# A nanobody against a Thermoactinomyces general stress protein

A loop aspartate is the most distinctive residue of this site on the Thermoactinomyces general stress protein, meeting the starting nanobody through both its carboxylate and its backbone. Nearby lie a second loop aspartate and a helix bearing glutamates and small hydrophobic residues. All structures and binding outcomes described here come from computational prediction, not measurement.

Target sequence: MIENRGQLEEVLAGYDRLLLFKHSTRCPVSAQAFDEFQRFLKNTDADRRVPAAVVHVIEQREVSDAVSERFGIRHESPQVMWIKDGKVCWHTSHSNITAEKIGQAVSEPR

Starting nanobody: QVQLQESGGGLVQAGGSLRLSCAASGNPISRYNIGWYRQAPGKEREFVAAIFRNGNILYADSVKGRFTISRDNAKNTVYLQMNSLKPEDTAVYYCASRNKGYWGQGTQVTVSS

Backbone model:
Amino acid sequence: MIENRGQLEEVLAGYDRLLLFKHSTRCPVSAQAFDEFQRFLKNTDADRRVPAAVVHVIEQREVSDAVSERFGIRHESPQVMWIKDGKVCWHTSHSNITAEKIGQAVSEPR
Amino acid sequence: QVQLQESGGGLVQAGGSLRLSCAASGNPISRYNIGWYRQAPGKEREFVAAIFRNGNILYADSVKGRFTISRDNAKNTVYLQMNSLKPEDTAVYYCASRNKGYWGQGTQVTVSS
């Protein structure tokens, strides 16, 4: 989990590929989407595992705002982003977050 | 394999400027995501700035607007232009391809008040 802006910077600079999830722990839609995110992570083979991180949008609002500012992508909660070399290659939100769509996005060449 | 060598550190008064260089040998620097990190005495190493192989750039909040990272592929070098320096910027500065585990030896920057 990313707890402050400094950790966000470290994670973005330290990984060439990253799956980032914005989570609201008080929202049933976010809980359902988070289950899908976890299902994707659980089903991924170790040699194909992607680094993943979570931002809690209420408790770490500063970090959540920084993500939107950095990438110029309107904040949504829940929201998931696939980031390669500091660029968001794919994102989706709310009920569109499924393990299958995440799997498709991370498997795209580019 | 790439070897990274920092240079350009030194002593400067607050408000001054320095330019750090990260020269690569062994492979083109453009193949790597290159970052600058710094470590002050008694503190953990912290991220400063990065330039990704696709040209995207990331800055730590503490240096945004004062530092500029750039890359010159012909010279196989990444630069960090540091302006409006503060005593808090005093540290050993390292360049690195962190995801590949390649690190330079570090160059000292000291900002006096």
């Amino acid at each position: 989990m990313i707890e402050n802006r400094g950790q966000l910077e470290e994670v973005l600079a330290g990984y060439d590929r990253l799956l980032l999830f914005k989570h609201s722990t008080r929202c049933p839609v976010s809980a359902q989407a988070f289950d899908e995110f976890q299902r994707f992570l659980k089903n991924t083979d170790a040699d194909r595992r992607v680094p993943a991180a979570v931002v809690h949008v209420i408790e770490q609002r500063e970090v959540s705002d920084a993500v939107s500012e950095r990438f110029g992508i309107r904040h949504e909660s829940p929201q998931v982003m696939w980031i390669k070399d500091g660029k968001v290659c794919w994102h989706t939100s709310h009920s569109n977050i499924t393990a299958e769509k995440i799997g498709q996005a991370v498997s795209e060449p580019r | 394999q790439v070897q990274l060598q920092e240079s350009g550190g030194g002593l400067v008064q607050a408000g001054g400027s320095l330019r750090l260089s990260c020269a690569a040998s062994g492979n083109p620097i453009s193949r790597y995501n290159i970052g600058w990190y710094r470590q002050a005495p008694g503190k953990e190493r912290e991220f400063v700035a990065a330039i990704f192989r696709n040209g995207n750039i990331l800055y730590a909040d503490s240096v945004k607007g004062r530092f500029t990272i750039s890359r010159d592929n012909a010279k196989n070098t990444v630069y960090l232009q540091m302006n409006s320096l503060k005593p808090e910027d005093t540290a050993v500065y390292y360049c690195a391809s962190r995801n590949k585990g390649y690190w330079g030896q570090g160059t000292q920057v000291t900002v006096s008040s």

Numbering is sequential along each chain, without an antibody numbering scheme. Each mutant is made from and compared with the working design, the best so far, which is initially the starting nanobody.

## CDR2 and the aspartate loops

The first mutant is N54K/Y59W/N99F. Binder N54 hydrogen-bonds to the backbone of target D85, while Y59 only grazes target E9, and N99, in CDR3, brushes target G14 and D16. The mutant is predicted to underperform the working design by a wide margin. It has no reliable placement on the target; the added bulk may be responsible, but no single replacement can be blamed.

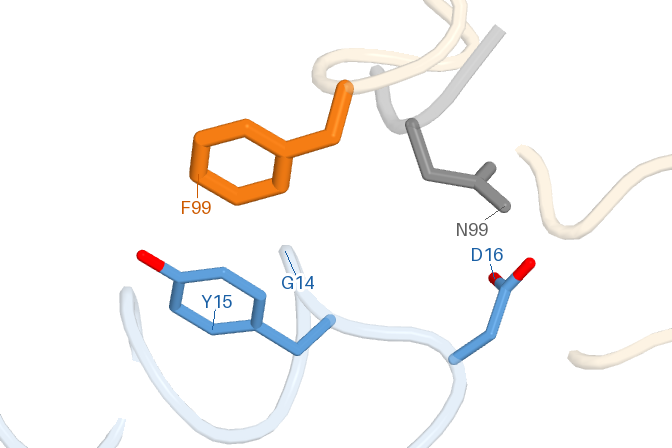
N99F near target G14, Y15 and D16, with the old side chain gray, the new one orange and target residues blue. In every panel, a dashed line is a polar contact in that particular model; the text counts only contacts that most of the models share.

R53Y replaces a CDR2 arginine that forms salt bridges with target D16 and D85. The prediction flags a large loss of affinity. No dependable complex emerges, probably because tyrosine is uncharged and fits poorly between two carboxylates.

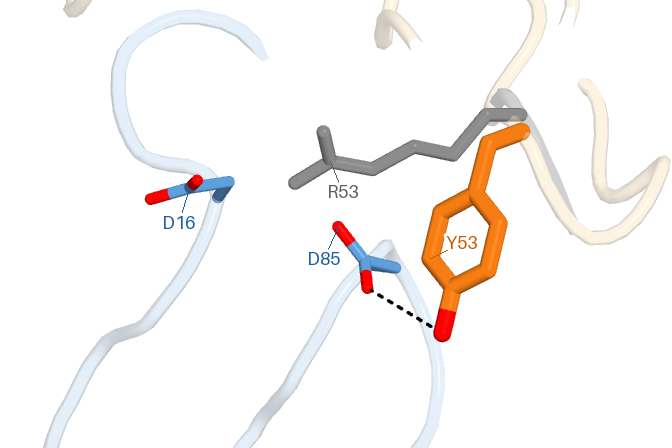
R53Y with target D16 and D85.

## CDR2 against the helices

Binder L58, also in CDR2, packs against target E9, L12, A13 and R70. The model estimates that L58D greatly diminishes binding. The mutant finds no convincing position, plausibly because a carboxylate is costly to bury against L12 and A13 and is repelled by E9.

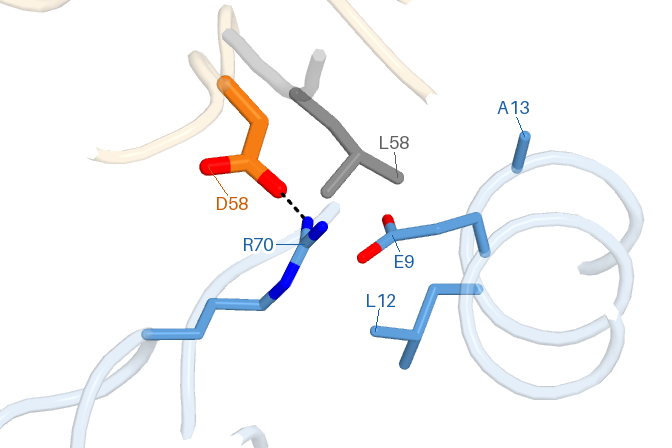
L58D with target E9, L12, A13 and R70.

L58N puts a neutral amide in place of the same leucine. For predicted binding, it is strongly detrimental. The complex is again unresolved, which suggests that polarity is unwelcome here even without charge.

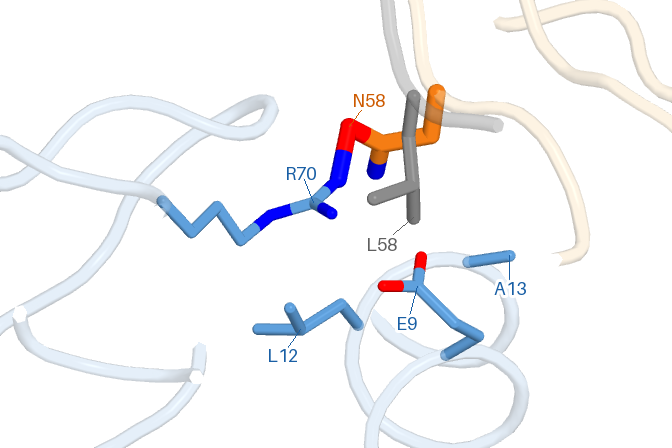
L58N beside target E9, L12, A13 and R70.

I57T alters the adjacent binder residue, whose backbone hydrogen-bonds to target R70. The mutant is predicted to roughly match the working design, which is retained. Threonine keeps the bond, as expected of a contact that needs no particular side chain.

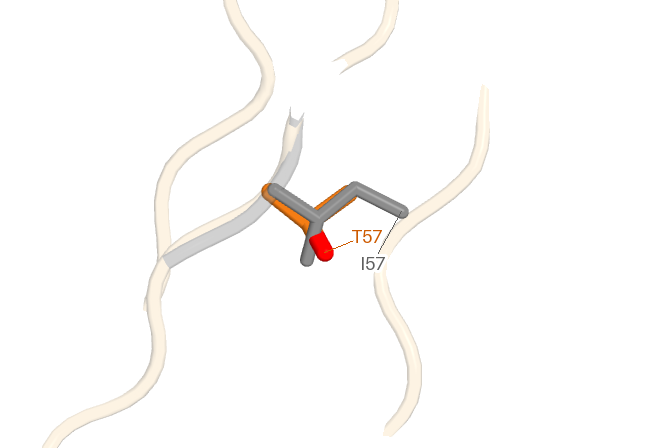
I57T, with no target residue close enough to be drawn.

L58K substitutes a long, positive side chain for the leucine lying on target E9, L12, A13 and R70. The computed result points to a severe affinity loss. No trustworthy arrangement is found. Lysine might have paired with E9, but nearby R70 and the hydrophobic surface probably count against it.

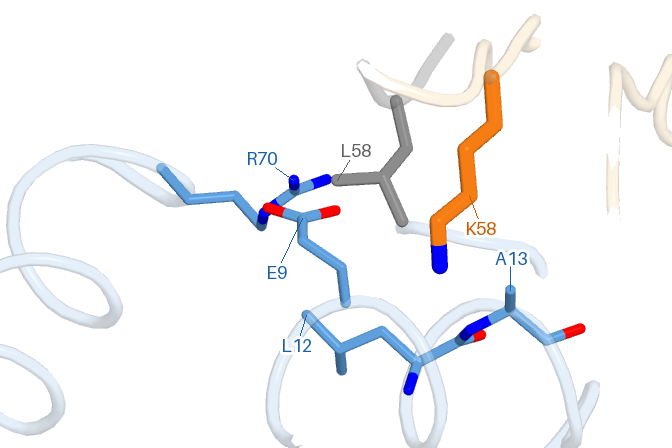
L58K with target E9, L12, A13 and R70.

F52H/N54I/L58N changes that leucine along with binder F52, which rests on target D85 and G86, and N54, which bonds to the D85 backbone. The model estimates much weaker binding. It cannot place the mutant with confidence, and since L58N alone has that effect, little is learned about the other replacements.

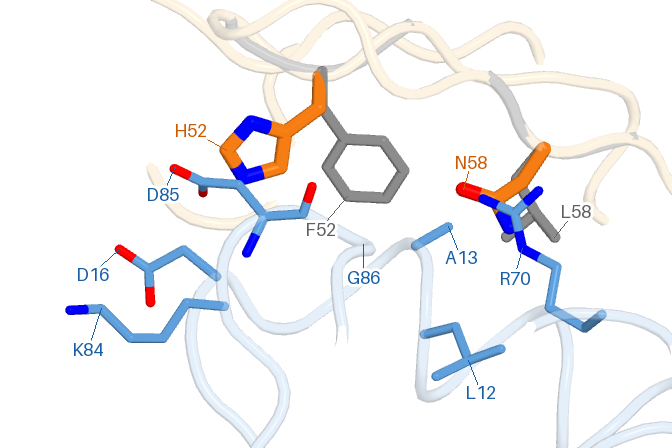
L58N and F52H laid onto the earlier design's pose, near target L12, A13, R70, D85 and G86.

## CDR1, CDR3 and the rim of the site

In N33I/I57T/N99D, the original binder residues are N33 of CDR1, hydrogen-bonded to target D85; I57, bonded through its backbone to target R70; and N99, lightly touching target G14 and D16. As far as predicted binding goes, the combination is detrimental. I33 packs on target D16, D99 packs on G14, T57 has no persistent contact, and framework F47 loses its hold on target E10. Since I57T alone is neutral, the likelier causes are the lost bond to D85 and the extra negative charge near D16.

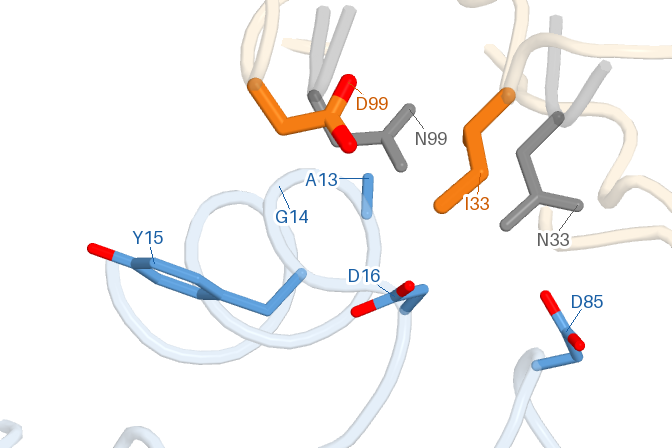
N33I and N99D with target G14, Y15, D16 and D85.

N56Q lengthens by one methylene a CDR2 side chain that hydrogen-bonds to the backbone of target D85. This mutant is predicted to outperform the working design and takes its place. Q56 gives up the bond and only skims target R70, D85, G86 and K87, while binder F52 gains packing on target L12. A small shift in seating may help, but the contacts do not clearly explain the gain.

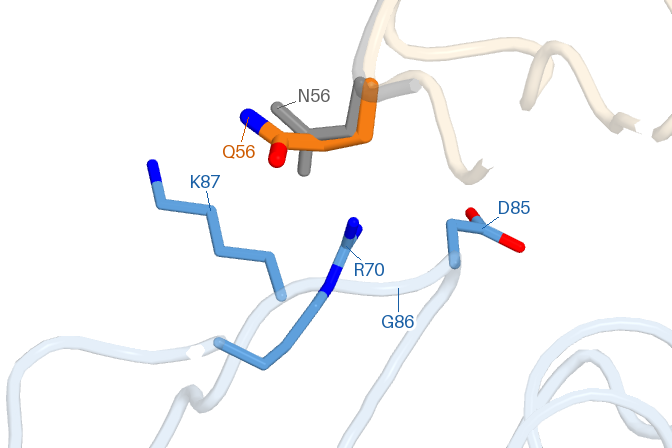
N56Q with target R70, D85, G86 and K87.

N99S shortens the CDR3 residue that brushes target G14 and D16. The prediction flags an affinity gain, and the replacement is carried forward with N56Q. S99 hydrogen-bonds to target D16, which also acquires a hydrogen bond from binder N33 and a salt bridge from K100. The smaller side chain probably lets these partners gather around the carboxylate.

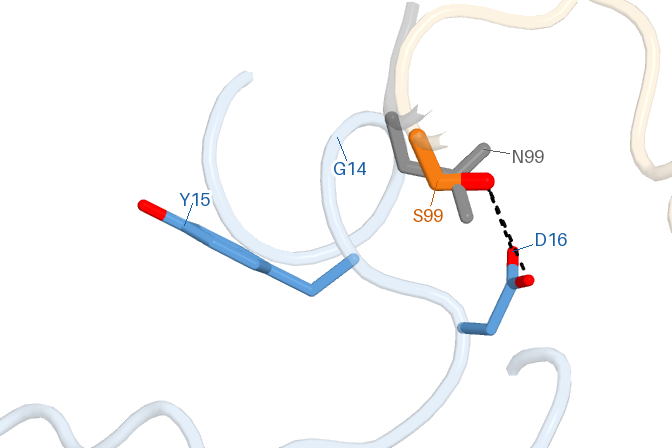
N99S with target G14, Y15 and D16.

N33R/F52I/R98S touches all three CDRs. Binder N33 now bonds to target D16 and D85, F52 lies on D85 and G86, and R98 forms a salt bridge with E10 and packs on G14. The model estimates sharply diminished binding. No credible pose remains, perhaps because several anchors are disturbed together; their separate contributions are unknown.

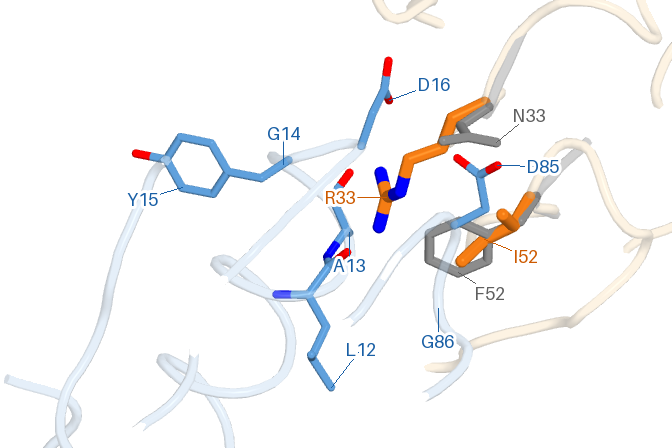
N33R and F52I laid onto the earlier design's pose, near target L12, A13, D16, D85 and G86.

## The D85 loop and its flanks

N54S/L58P/R98K replaces the binder asparagine bonded to the backbone of target D85, the leucine on target E9, L12, A13 and R70, and the arginine paired with target E10. For predicted binding the set is beneficial, and it joins the working design.

S54 keeps the bond to D85 and adds packing on target K87. P58 touches only E9 and R70, but binder F52 extends onto A13, and Q56 hydrogen-bonds to R70 as I57 lets go. K98 retains the salt bridge while adding a bond to the E10 backbone and packing on A13. Compact side chains may let CDR2 settle more closely, although no replacement can be credited individually.

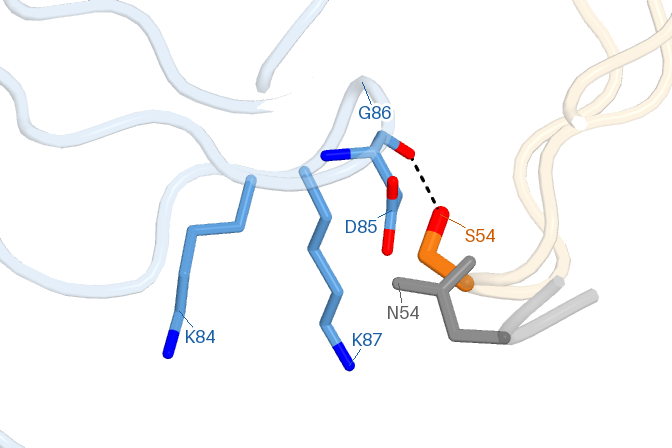
N54S with target K84, D85, G86 and K87.

R53S removes the binder arginine bridging target D16 and D85. The mutant is predicted to underperform the working design. S53 still hydrogen-bonds to D85, but both salt bridges disappear. The complex survives, unlike with tyrosine in an earlier background, suggesting that a small donor is accommodated here but cannot make up for the charge.

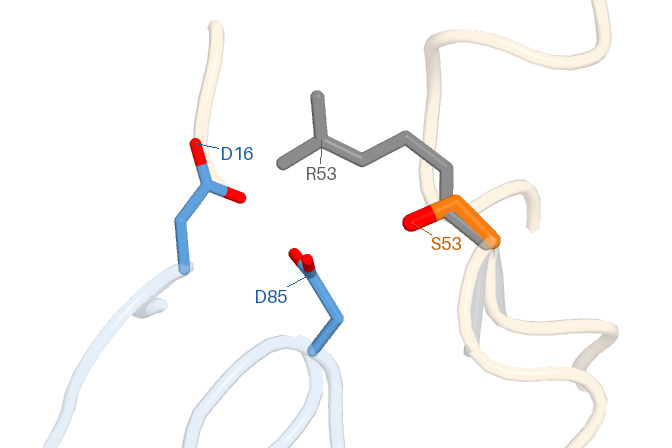
R53S with target D16 and D85.

R53D/S54Y/P58F changes that same arginine, the serine bonded to the backbone of target D85, and the proline against target E9 and R70. The prediction signals a heavy loss of affinity. The binding position becomes uncertain. An aspartate facing two target aspartates is probably repelled, though the two aromatic rings may also crowd the interface.

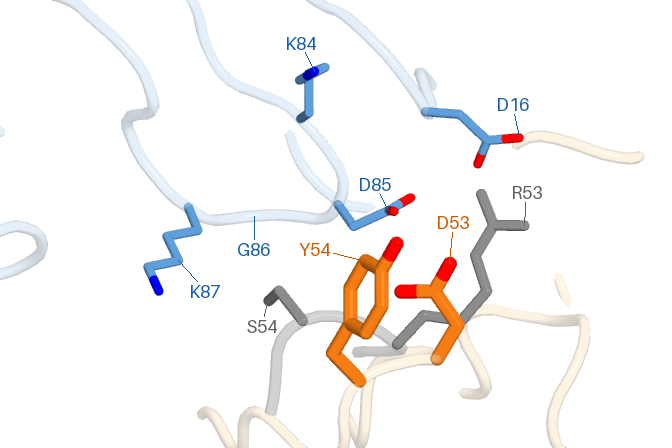
S54Y and R53D laid onto the earlier design's pose, near target D16, K84, D85, G86 and K87.

S54A deletes only the hydroxyl of the binder serine, which bonds to the backbone of target D85 and packs on D85 and K87. The model estimates that binding falls steeply. A54 keeps the packing but loses the bond, and binder N33 and R53 both lose their links to target D16. The hydroxyl thus appears to hold CDR2 in position for the surrounding polar network.

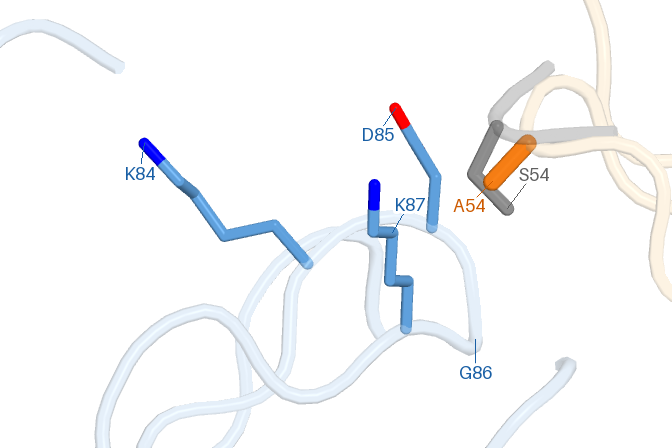
S54A with target K84, D85, G86 and K87.

S54N/Q56N/P58Y replaces that serine, the binder glutamine that bonds to target R70 and packs on G86 and K87, and the proline on target E9 and R70. In terms of predicted binding, it is highly detrimental. Both restored asparagines bond to the D85 backbone, and Y58 packs on target L12, A13 and R70 while bonding to the G86 backbone. However, binder F52 leaves L12 and F47 loses its bond to target E10. Tyrosine may displace F52, but reversing N56Q could also contribute.

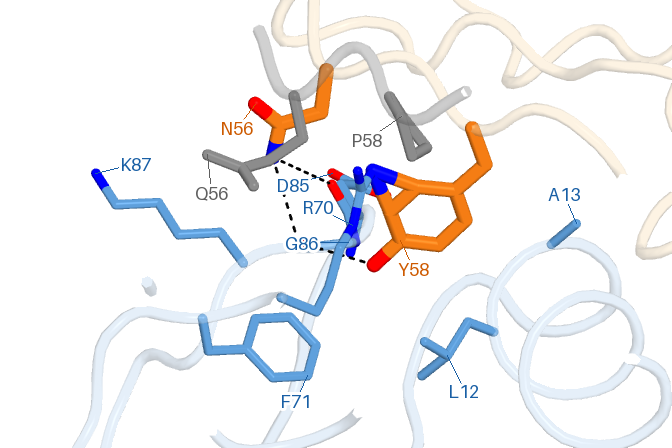
P58Y and Q56N with target L12, A13, R70, D85, G86 and K87.

## The interface as a whole

The best design overall carries N54S/N56Q/L58P/R98K/N99S. It is predicted to bind far better than the starting nanobody, with a confidently modelled interface.

Final nanobody: QVQLQESGGGLVQAGGSLRLSCAASGNPISRYNIGWYRQAPGKEREFVAAIFRSGQIPYADSVKGRFTISRDNAKNTVYLQMNSLKPEDTAVYYCASKSKGYWGQGTQVTVSS

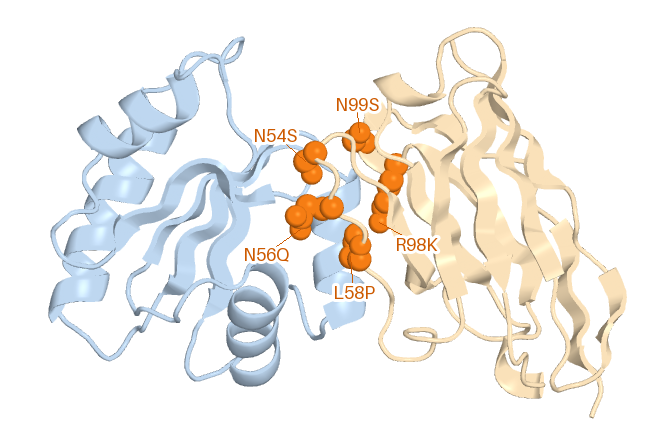
The whole final complex, with the target pale blue, the binder pale orange and side chains that differ from the start shown as orange spheres.

The predictions favor a binder that surrounds target D16 and D85 with donors and positive charge: arginine at 53 bridging both, asparagine at 33, and a small serine at 99 beside K100. At binder position 54 they favor a compact donor to the D85 backbone, and at 56 glutamine over asparagine.

Along the target helix, the favored design sets F52 on L12 and A13 and a positive side chain at 98 against E10, with framework Y37, F47 and D61 meeting target E10, E9 and R5. Binder position 58 suits a modest nonpolar residue, leucine or, together with S54 and K98, proline, while 57 tolerates threonine.

The predictions disfavor removing the positive charge at 53, deleting the hydroxyl at 54, and placing aspartate, asparagine or lysine at 58. Bulky residues at 54, 58 and 99 and acidic residues facing the target's aspartates also look best avoided, although that evidence comes only from combined replacements.